Scientist: The target is phosphoribosylformylglycinamidine synthase I from Alphaproteobacteria: MAAHSPVMREVRAAAERGVPILGVCNGFQILVEAHLLPGALLRNAALKFSCKRVTLKVETSNSPFLRRYNAGEQIVIPSAHGEGNYFAAPDVVKQLEDDDRVAFRYAHSHNGSVKDIAGILSANRRVLGMMPHPEDAIEELTGGTDGKRLFESIVEAVAQ

The starting design is a 64-residue minibinder: EEKEEKKKKKLIIFVSDGGPLIIEPNKDDGDKPKIKGFRPEDEEDEEKLKRIKKLLLELLKERR

Structure prediction before any mutation:
Amino acid sequence: MAAHSPVMREVRAAAERGVPILGVCNGFQILVEAHLLPGALLRNAALKFSCKRVTLKVETSNSPFLRRYNAGEQIVIPSAHGEGNYFAAPDVVKQLEDDDRVAFRYAHSHNGSVKDIAGILSANRRVLGMMPHPEDAIEELTGGTDGKRLFESIVEAVAQ
Amino acid sequence: EEKEEKKKKKLIIFVSDGGPLIIEPNKDDGDKPKIKGFRPEDEEDEEKLKRIKKLLLELLKERR
């Protein structure tokens, strides 16, 4: 386990300064284990190597990662093989919902994830964790472009 | 010193267990933005990181 590596100390300090941080699939789990995001992820190793497309509902556009999306919009992103389901205690889920920190939900029930949560934001909205792989949806020929807008959003934010 | 940029010009991306990509956009004319990353242990993750790096470099270049 590399949770106390020197790089993670640097990452934690960067998060406190407001540096945008994205965690995708295993990266989301790293952010949760580092306590940069709340909750827990359970991995399902039996499904680790299947590729699926999932439809997500965008729940908010209020983040540097999400400015090119519209709240309520549905997008299609490839899901990771056998990735875990998001869990959090009821009071943590309530806080996430009350603070508009759910970024994505699965549009169709995806077994195990509480309230169909597929991605969440930190309190300062600059750390995003998500299970589906936006980097696999950047070209029409291979996965569509619904994930490309996430990278466009953050490049706009950090370039300014 | 790890103190670091007080600017919002860094981006950190985790896709693998092997560590993050750290992106420092470069606004000076000259070389492309700095991207630092740890070597992933999984070749599938390495390809994903290459794809992300290529996309970010293209997007940063287009803004000039």

Where do they meet?

Colleague: The binder's first strand pairs with the target strand running from Ile21 to Val24, through backbone hydrogen bonds from binder Ile12 and Phe14. The binder's helix lies against target Phe151 and Val155 and forms salt bridges with target Glu135 and Asp136. All structures and binding effects here are computed, and only experiments could confirm them.

Scientist: What does L59A do? In the binder's helix, Leu59 rests against target Phe151, Glu152 and Val155.

Colleague: Predicted binding is reduced. The mutant has no reliable modelled placement, so its contacts are unknown. Alanine is probably too short to cover that largely hydrophobic patch.

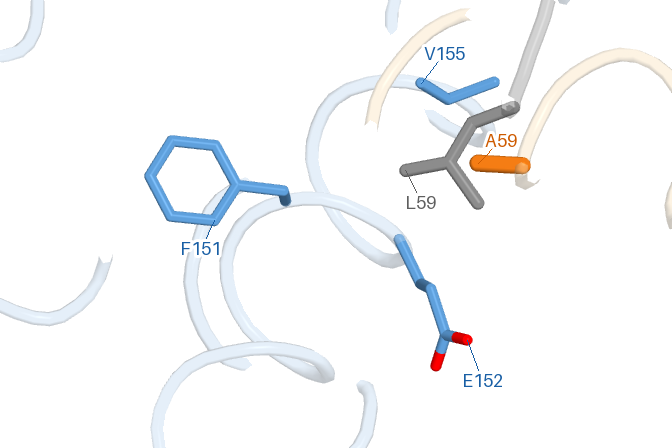
L59A is shown with the old side chain in gray, the new in orange, and target Phe151, Glu152 and Val155 in blue. Dashes in these pictures mark polar contacts in a single prediction; the description keeps to bonds found in a majority of the models.

Scientist: And K8Y? This binder loop lysine sits near a like charge, target Arg126.

Colleague: Predicted binding is about unchanged, so the baseline stays. Tyrosine only grazes target Val158 and Gln160. Binder Lys10 and Asp17 gain contacts while Pro25 loses one. Removing the charge is apparently not enough.

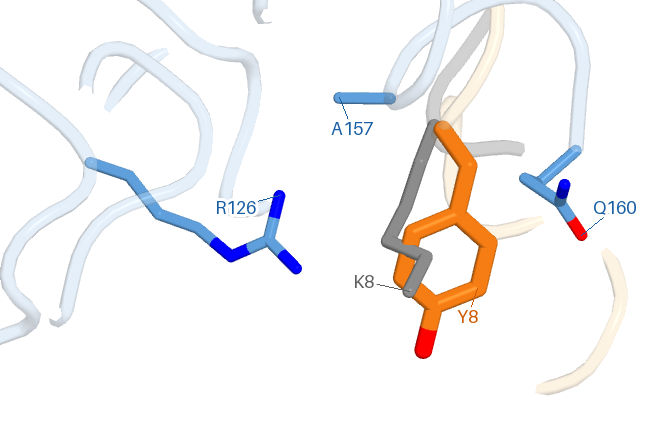
K8Y is shown with target Arg126, Ala157 and Gln160.

Scientist: What about K8W, replacing the same lysine near target Arg126?

Colleague: The predicted effect is neutral. Tryptophan meets target Val158, and neighbouring binder residues add backbone hydrogen bonds, but binder Pro25, Leu60 and Arg63 lose contacts. The gains and losses may cancel.

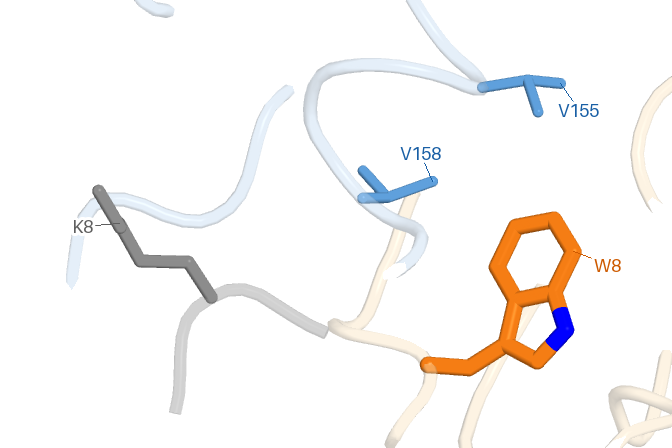
K8W is shown with target Val155 and Val158, the old binder laid onto the new pose.

Scientist: E2K reverses a charge at a binder loop position with no lasting target contact. What follows?

Colleague: Predicted binding is essentially unchanged. The lysine finds no steady partner either, which may explain why its charge matters little, although binder Arg63 loses touch with target Ala159.

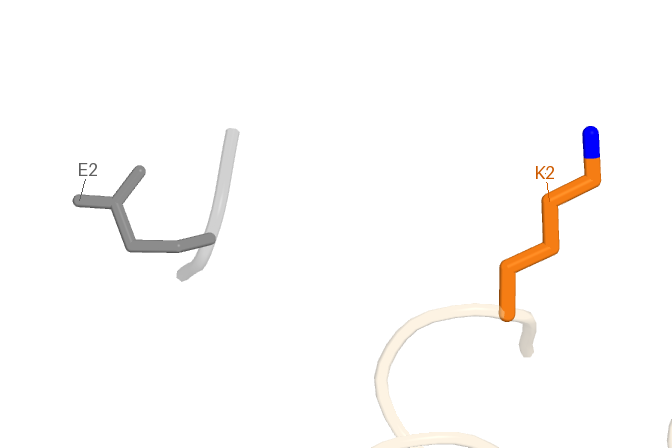
E2K is shown with the old binder laid onto the new pose and no target residue close enough to draw.

Scientist: How about K8T/K10H/V15L, all in binder loops? Lys8 is near target Arg126, Lys10 touches target Val19 near Arg17, and Val15 brushes target Val24, Asn26, Gly27 and Glu135.

Colleague: Expected affinity stays about level. Threonine has no stable contact, histidine skims target Val19, Pro20 and Val158, and leucine settles against target Val24 and Glu135. Binder Asp17 also reaches target Asn26. A neutral total could hide opposing effects.

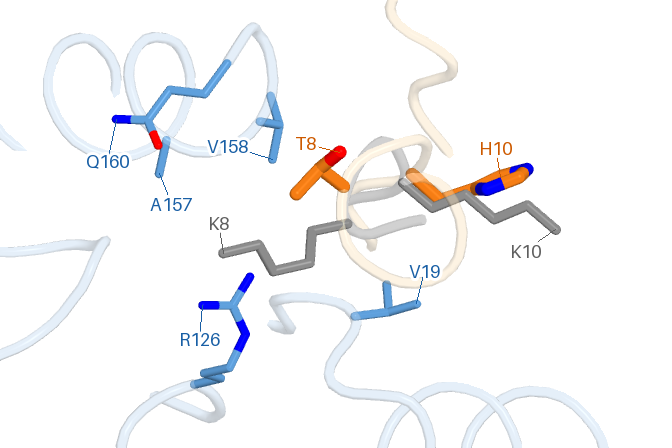
K8T/K10H is shown with target Val19, Arg126, Ala157, Val158 and Gln160.

Scientist: What happens with L55D? This leucine in the binder's helix contacts target Ile138, Lys148 and Phe151.

Colleague: The predicted effect is strongly negative, and no dependable complex emerges. Burying aspartate against hydrophobic side chains probably costs too much in lost hydration, even with a lysine nearby.

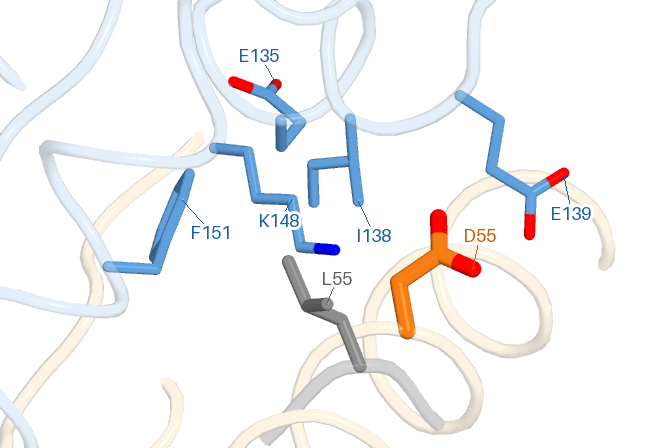
L55D is shown with target Glu135, Ile138, Glu139, Lys148 and Phe151.

Scientist: And I22L, on the binder's second strand, where isoleucine has no persistent target contact?

Colleague: It is expected to reduce affinity. Leucine also stays clear of the target, while binder Lys9 gains contact with target Val158. The contacts don't explain the decline.

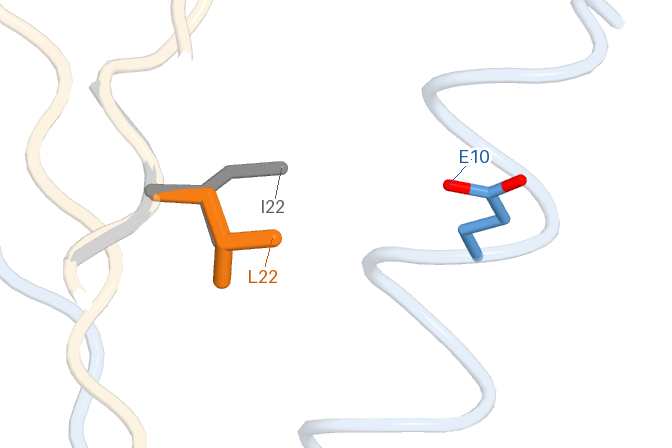
I22L is shown with target Glu10.

Scientist: What does K8T do alone, at the binder lysine near target Arg126?

Colleague: Predicted binding is improved, and this mutant becomes the baseline. Threonine nestles against target Pro20. Tyrosine and tryptophan also remove the charge, so the smaller residue's fit may be what counts. It also suggests that K10H/V15L offsets the benefit in the earlier combination.

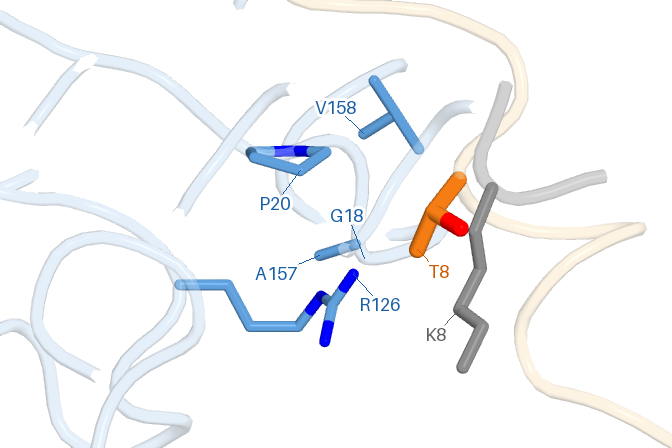
K8T is shown with target Gly18, Pro20, Arg126, Ala157 and Val158.

Scientist: From there, what about F14L? On the binder's first strand, Phe14 sits among target Met8, Val11, Ile21, Gly27, Ile30 and Leu31.

Colleague: The predicted effect is negative. Leucine keeps the backbone hydrogen bonds to target Leu22 and Val24, but its packing shrinks to target Gly27 and Leu31. The aromatic ring likely fills this hydrophobic pocket more completely.

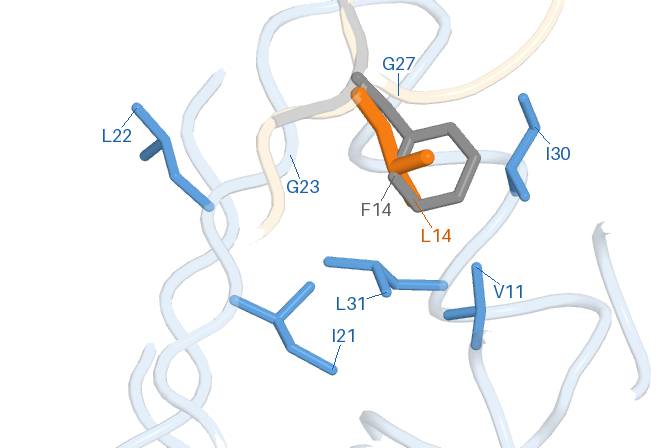
F14L is shown with target Val11, Ile21, Leu22, Gly23, Gly27, Ile30 and Leu31.

Scientist: How does L11I/V15I/R63K fare? Binder Leu11, on the first strand, contacts target Pro20, Phe65 and Ile154. Binder Val15 lies loosely by target Val24, and the helix's Arg63 touches target Glu156 and Ala159 near Arg68.

Colleague: Predicted binding is reduced. Binder Ile11 meets target Ile154 and Val158 but misses Pro20 and Phe65. Binder Ile15 leans on target Val24, and binder Lys63 touches target Val155 and forms a salt bridge with Glu156. Lost packing at position 11 may outweigh the gains, but no change is isolated.

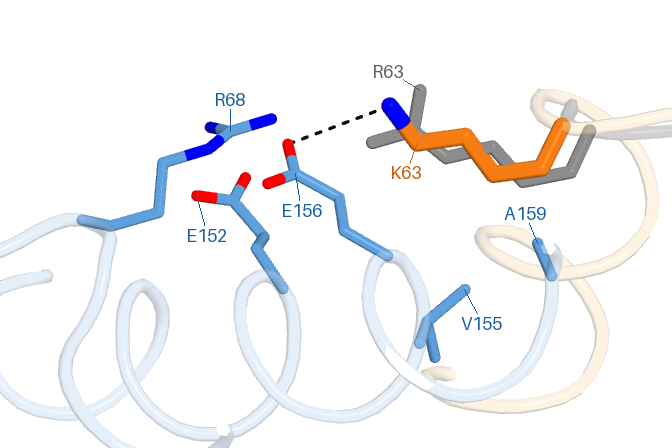
R63K is shown with target Arg68, Glu152, Val155, Glu156 and Ala159.

Scientist: And E5Y/K48Y/I52T? Binder Glu5, in a loop, grazes target Gln160. In the binder's helix, Lys48 forms salt bridges with target Glu135 and Asp136, and Ile52 contacts target Glu135 and Phe151.

Colleague: This is expected to reduce affinity sharply, and the binder's position becomes uncertain. Losing both charge pairing and hydrophobic bulk could loosen the helix's hold, though the blame can't be divided.

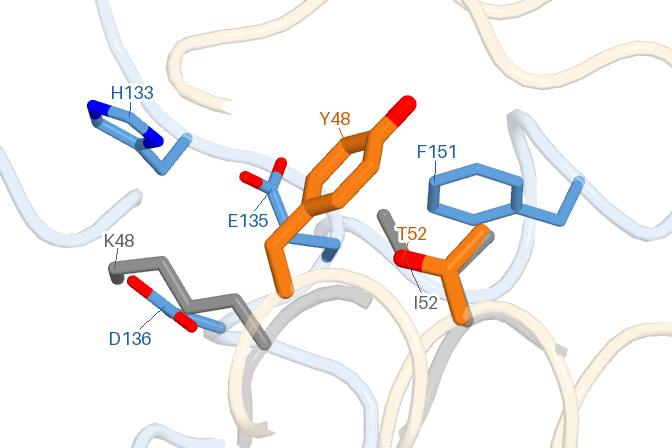
K48Y/I52T is shown with target His133, Glu135, Asp136 and Phe151.

Scientist: What about I13P? Ile13, in the binder's first strand, lies against target Leu22.

Colleague: Predicted binding is greatly reduced, with no trustworthy arrangement of the pair. Proline lacks an amide hydrogen and restricts the backbone, so it probably distorts the pairing strand.

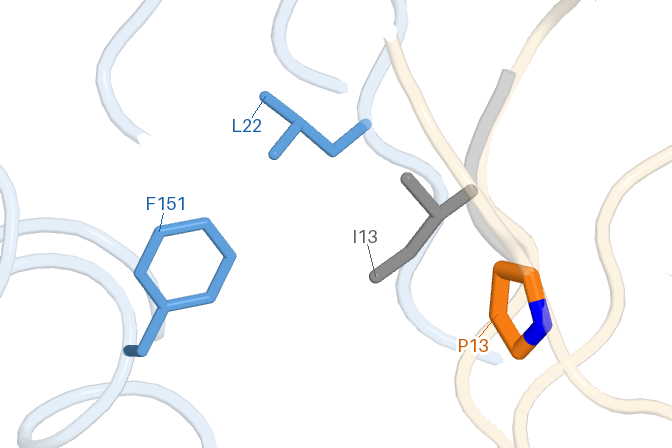
I13P is shown with target Leu22 and Phe151.

Scientist: Consider E5V/I13L/L55Q. Binder Glu5 brushes target Gln160, binder Ile13 meets target Leu22, and binder Leu55 covers target Ile138, Lys148 and Phe151.

Colleague: The predicted effect is very negative, and the complex can't be modelled with confidence. Polar glutamine on a hydrophobic patch would echo L55D, but the other changes may contribute.

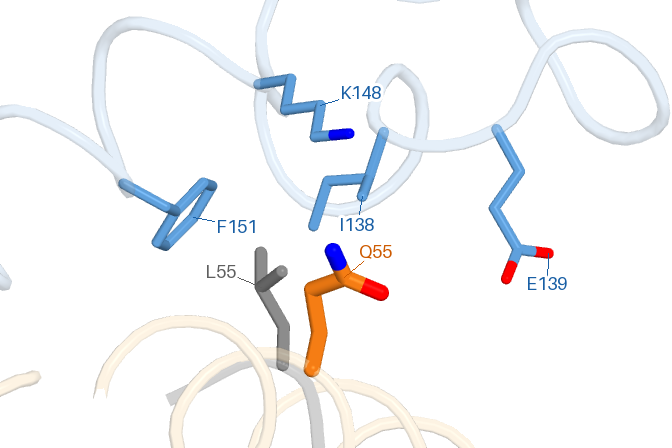
L55Q is shown with target Ile138, Glu139, Lys148 and Phe151.

Scientist: What comes of D17K/P20R/L60I? The binder's loop residue Asp17 skims target Met1 and Asn26, its second-strand Pro20 touches target Val7, and its helical Leu60 touches target Val155.

Colleague: The predicted effect is positive, and all three join the baseline. Lysine lies along target Ile30, arginine forms a salt bridge with target Glu10, and isoleucine keeps target Val155. Binder Phe14 trades target Met8 and Leu31 for Val7, while binder Leu11 and Ile23 replace Pro25 against target Val158. The new charge pair and packing plausibly help, but the credit belongs to the set.

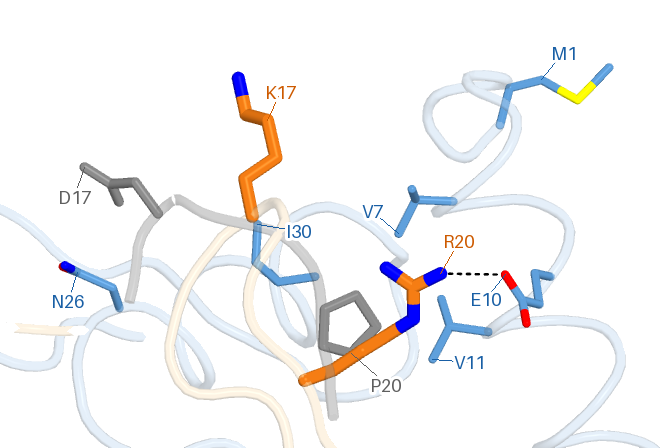
D17K/P20R is shown with target Met1, Val7, Glu10, Val11, Asn26 and Ile30.

Scientist: And I13V, at the binder isoleucine resting on target Leu22?

Colleague: It is expected to reduce affinity greatly. Valine still touches target Leu22, but binder Leu11 and Ile23 give way to Pro25 at target Val158, and binder Phe14 loses target Val7. A shorter side chain may alter how the strand sits, though the contacts hardly explain so large a drop.

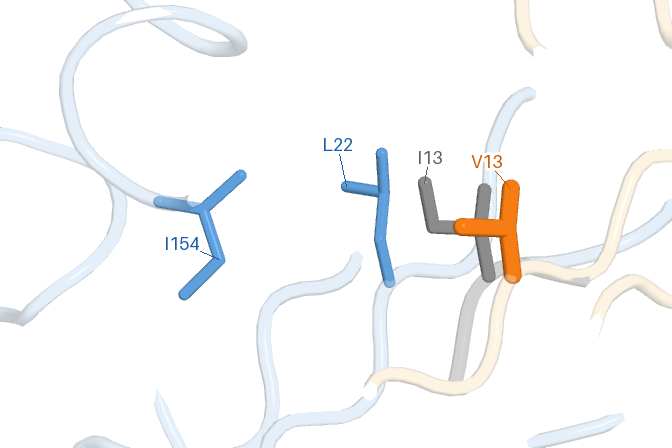
I13V is shown with target Leu22 and Ile154.

Scientist: What does I22L do on this baseline, where binder Ile22 just reaches target Glu10?

Colleague: Predicted binding is strongly reduced. Leucine holds no steady contact, binder Leu11 loses target Val158 as binder Pro25 regains it, and binder Phe14 exchanges target Val7 and Ile30 for Leu31. The effect may be indirect, and its cause is unclear.

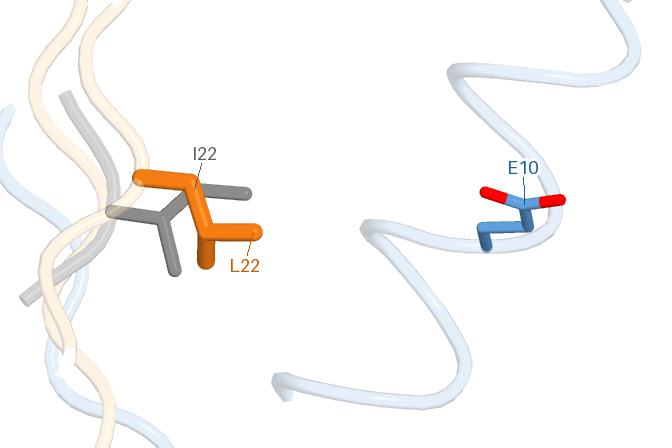
I22L is shown with target Glu10.

Scientist: How about I13A/F14L/L59F? Binder Ile13 contacts target Leu22, binder Phe14 occupies the pocket around target Val11, Ile21 and Ile30, and binder Leu59 meets target Phe151, Glu152 and Val155.

Colleague: A large negative effect is predicted, without a credible bound structure. F14L alone and shortening Ile13 are each unfavorable, so the strand probably loses packing. The part played by L59F can't be separated.

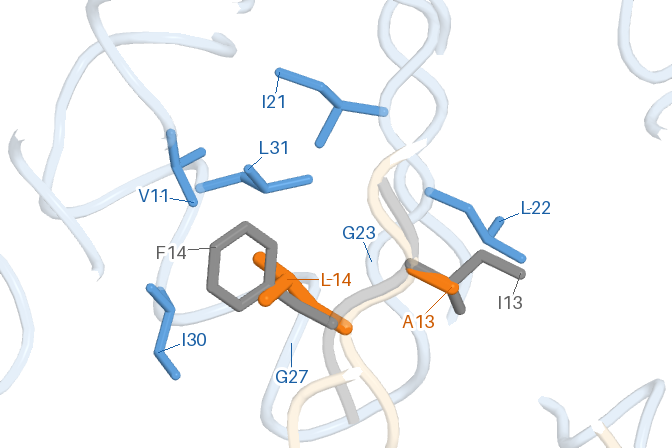
I13A/F14L is shown with target Val11, Ile21, Leu22, Gly23, Gly27, Ile30 and Leu31.

Scientist: And I22E, at the binder isoleucine that grazes target Glu10?

Colleague: It is expected to enhance affinity and enters the baseline. Glutamate has no lasting target contact. Binder Lys9 gains target Val158 as binder Leu11 loses it, binder Phe14 recovers target Met8 and Leu31 in place of Val7, and binder Lys10 no longer sits near target Arg17. The benefit seems indirect, perhaps through pocket fit and less repulsion.

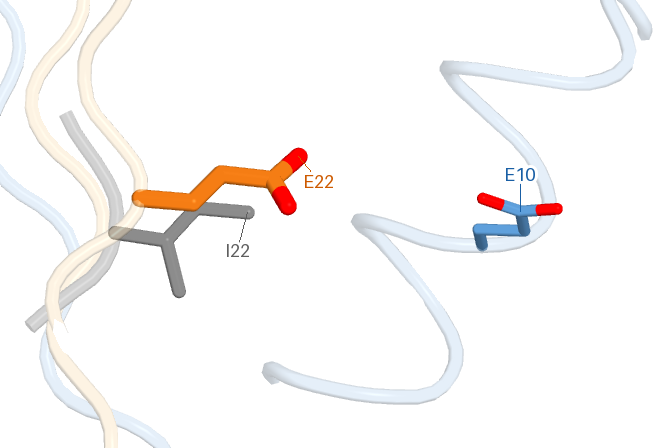
I22E is shown with target Glu10.

Scientist: What about V15L alone? Binder Val15 now makes a backbone hydrogen bond with target Gly27.

Colleague: Predicted binding is much reduced. That bond disappears, and leucine only brushes target Val24, Asn26 and Gly27. Binder Ser16 and Lys48 gain hydrogen bonds, but Lys9, Lys17 and Pro25 lose packing. Leucine may displace the loop, a cost that K8T could mask in the earlier neutral combination.

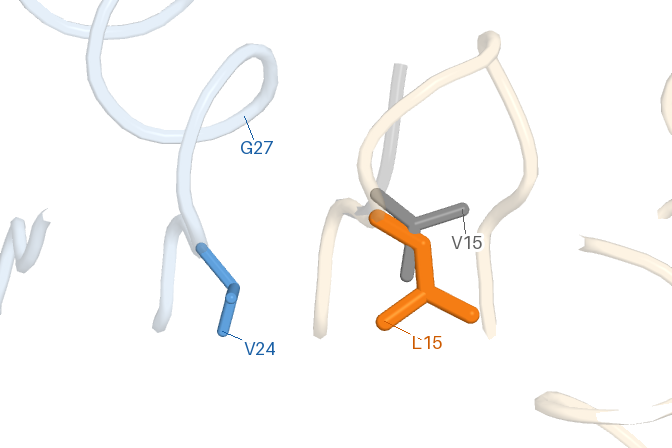
V15L is shown with target Val24 and Gly27.

Scientist: Which design comes out best overall?

Colleague: The one carrying K8T/D17K/P20R/I22E/L60I. Its predicted binding is greatly improved over the start, and its interface is modelled with confidence. Its sequence is: EEKEEKKTKKLIIFVSKGGRLEIEPNKDDGDKPKIKGFRPEDEEDEEKLKRIKKLLLELIKERR

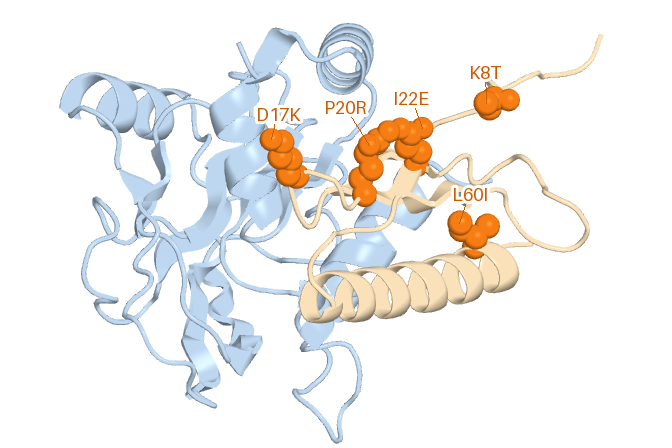
The final complex is shown with the target in pale blue, the binder in pale orange and side chains that differ from the start as orange spheres.

Scientist: So what does this target want from a binder?

Colleague: The predictions favor a paired strand beside a helix with a hydrophobic face. Along the binder's strand, they favor Leu11 against target Pro20 and Phe65, intact backbone bonds from binder Ile12 and Phe14, isoleucine at 13, and an aromatic ring at 14, with valine just beyond at 15. On the helix, they favor keeping Ile52, Leu55 and Leu59 around target Phe151, and binder Lys48 near target Asp136, although positions 48 and 52 are only changed together.

At the binder's edges, the predictions favor a small threonine at 8, glutamate at 22, and Lys17, Arg20 and Ile60 as a group. Large aromatics at 8 bring no predicted gain. The changes to avoid are proline or valine at 13, leucine at 14, 15 or 22, an acidic side chain at 55, and a very short one at 59.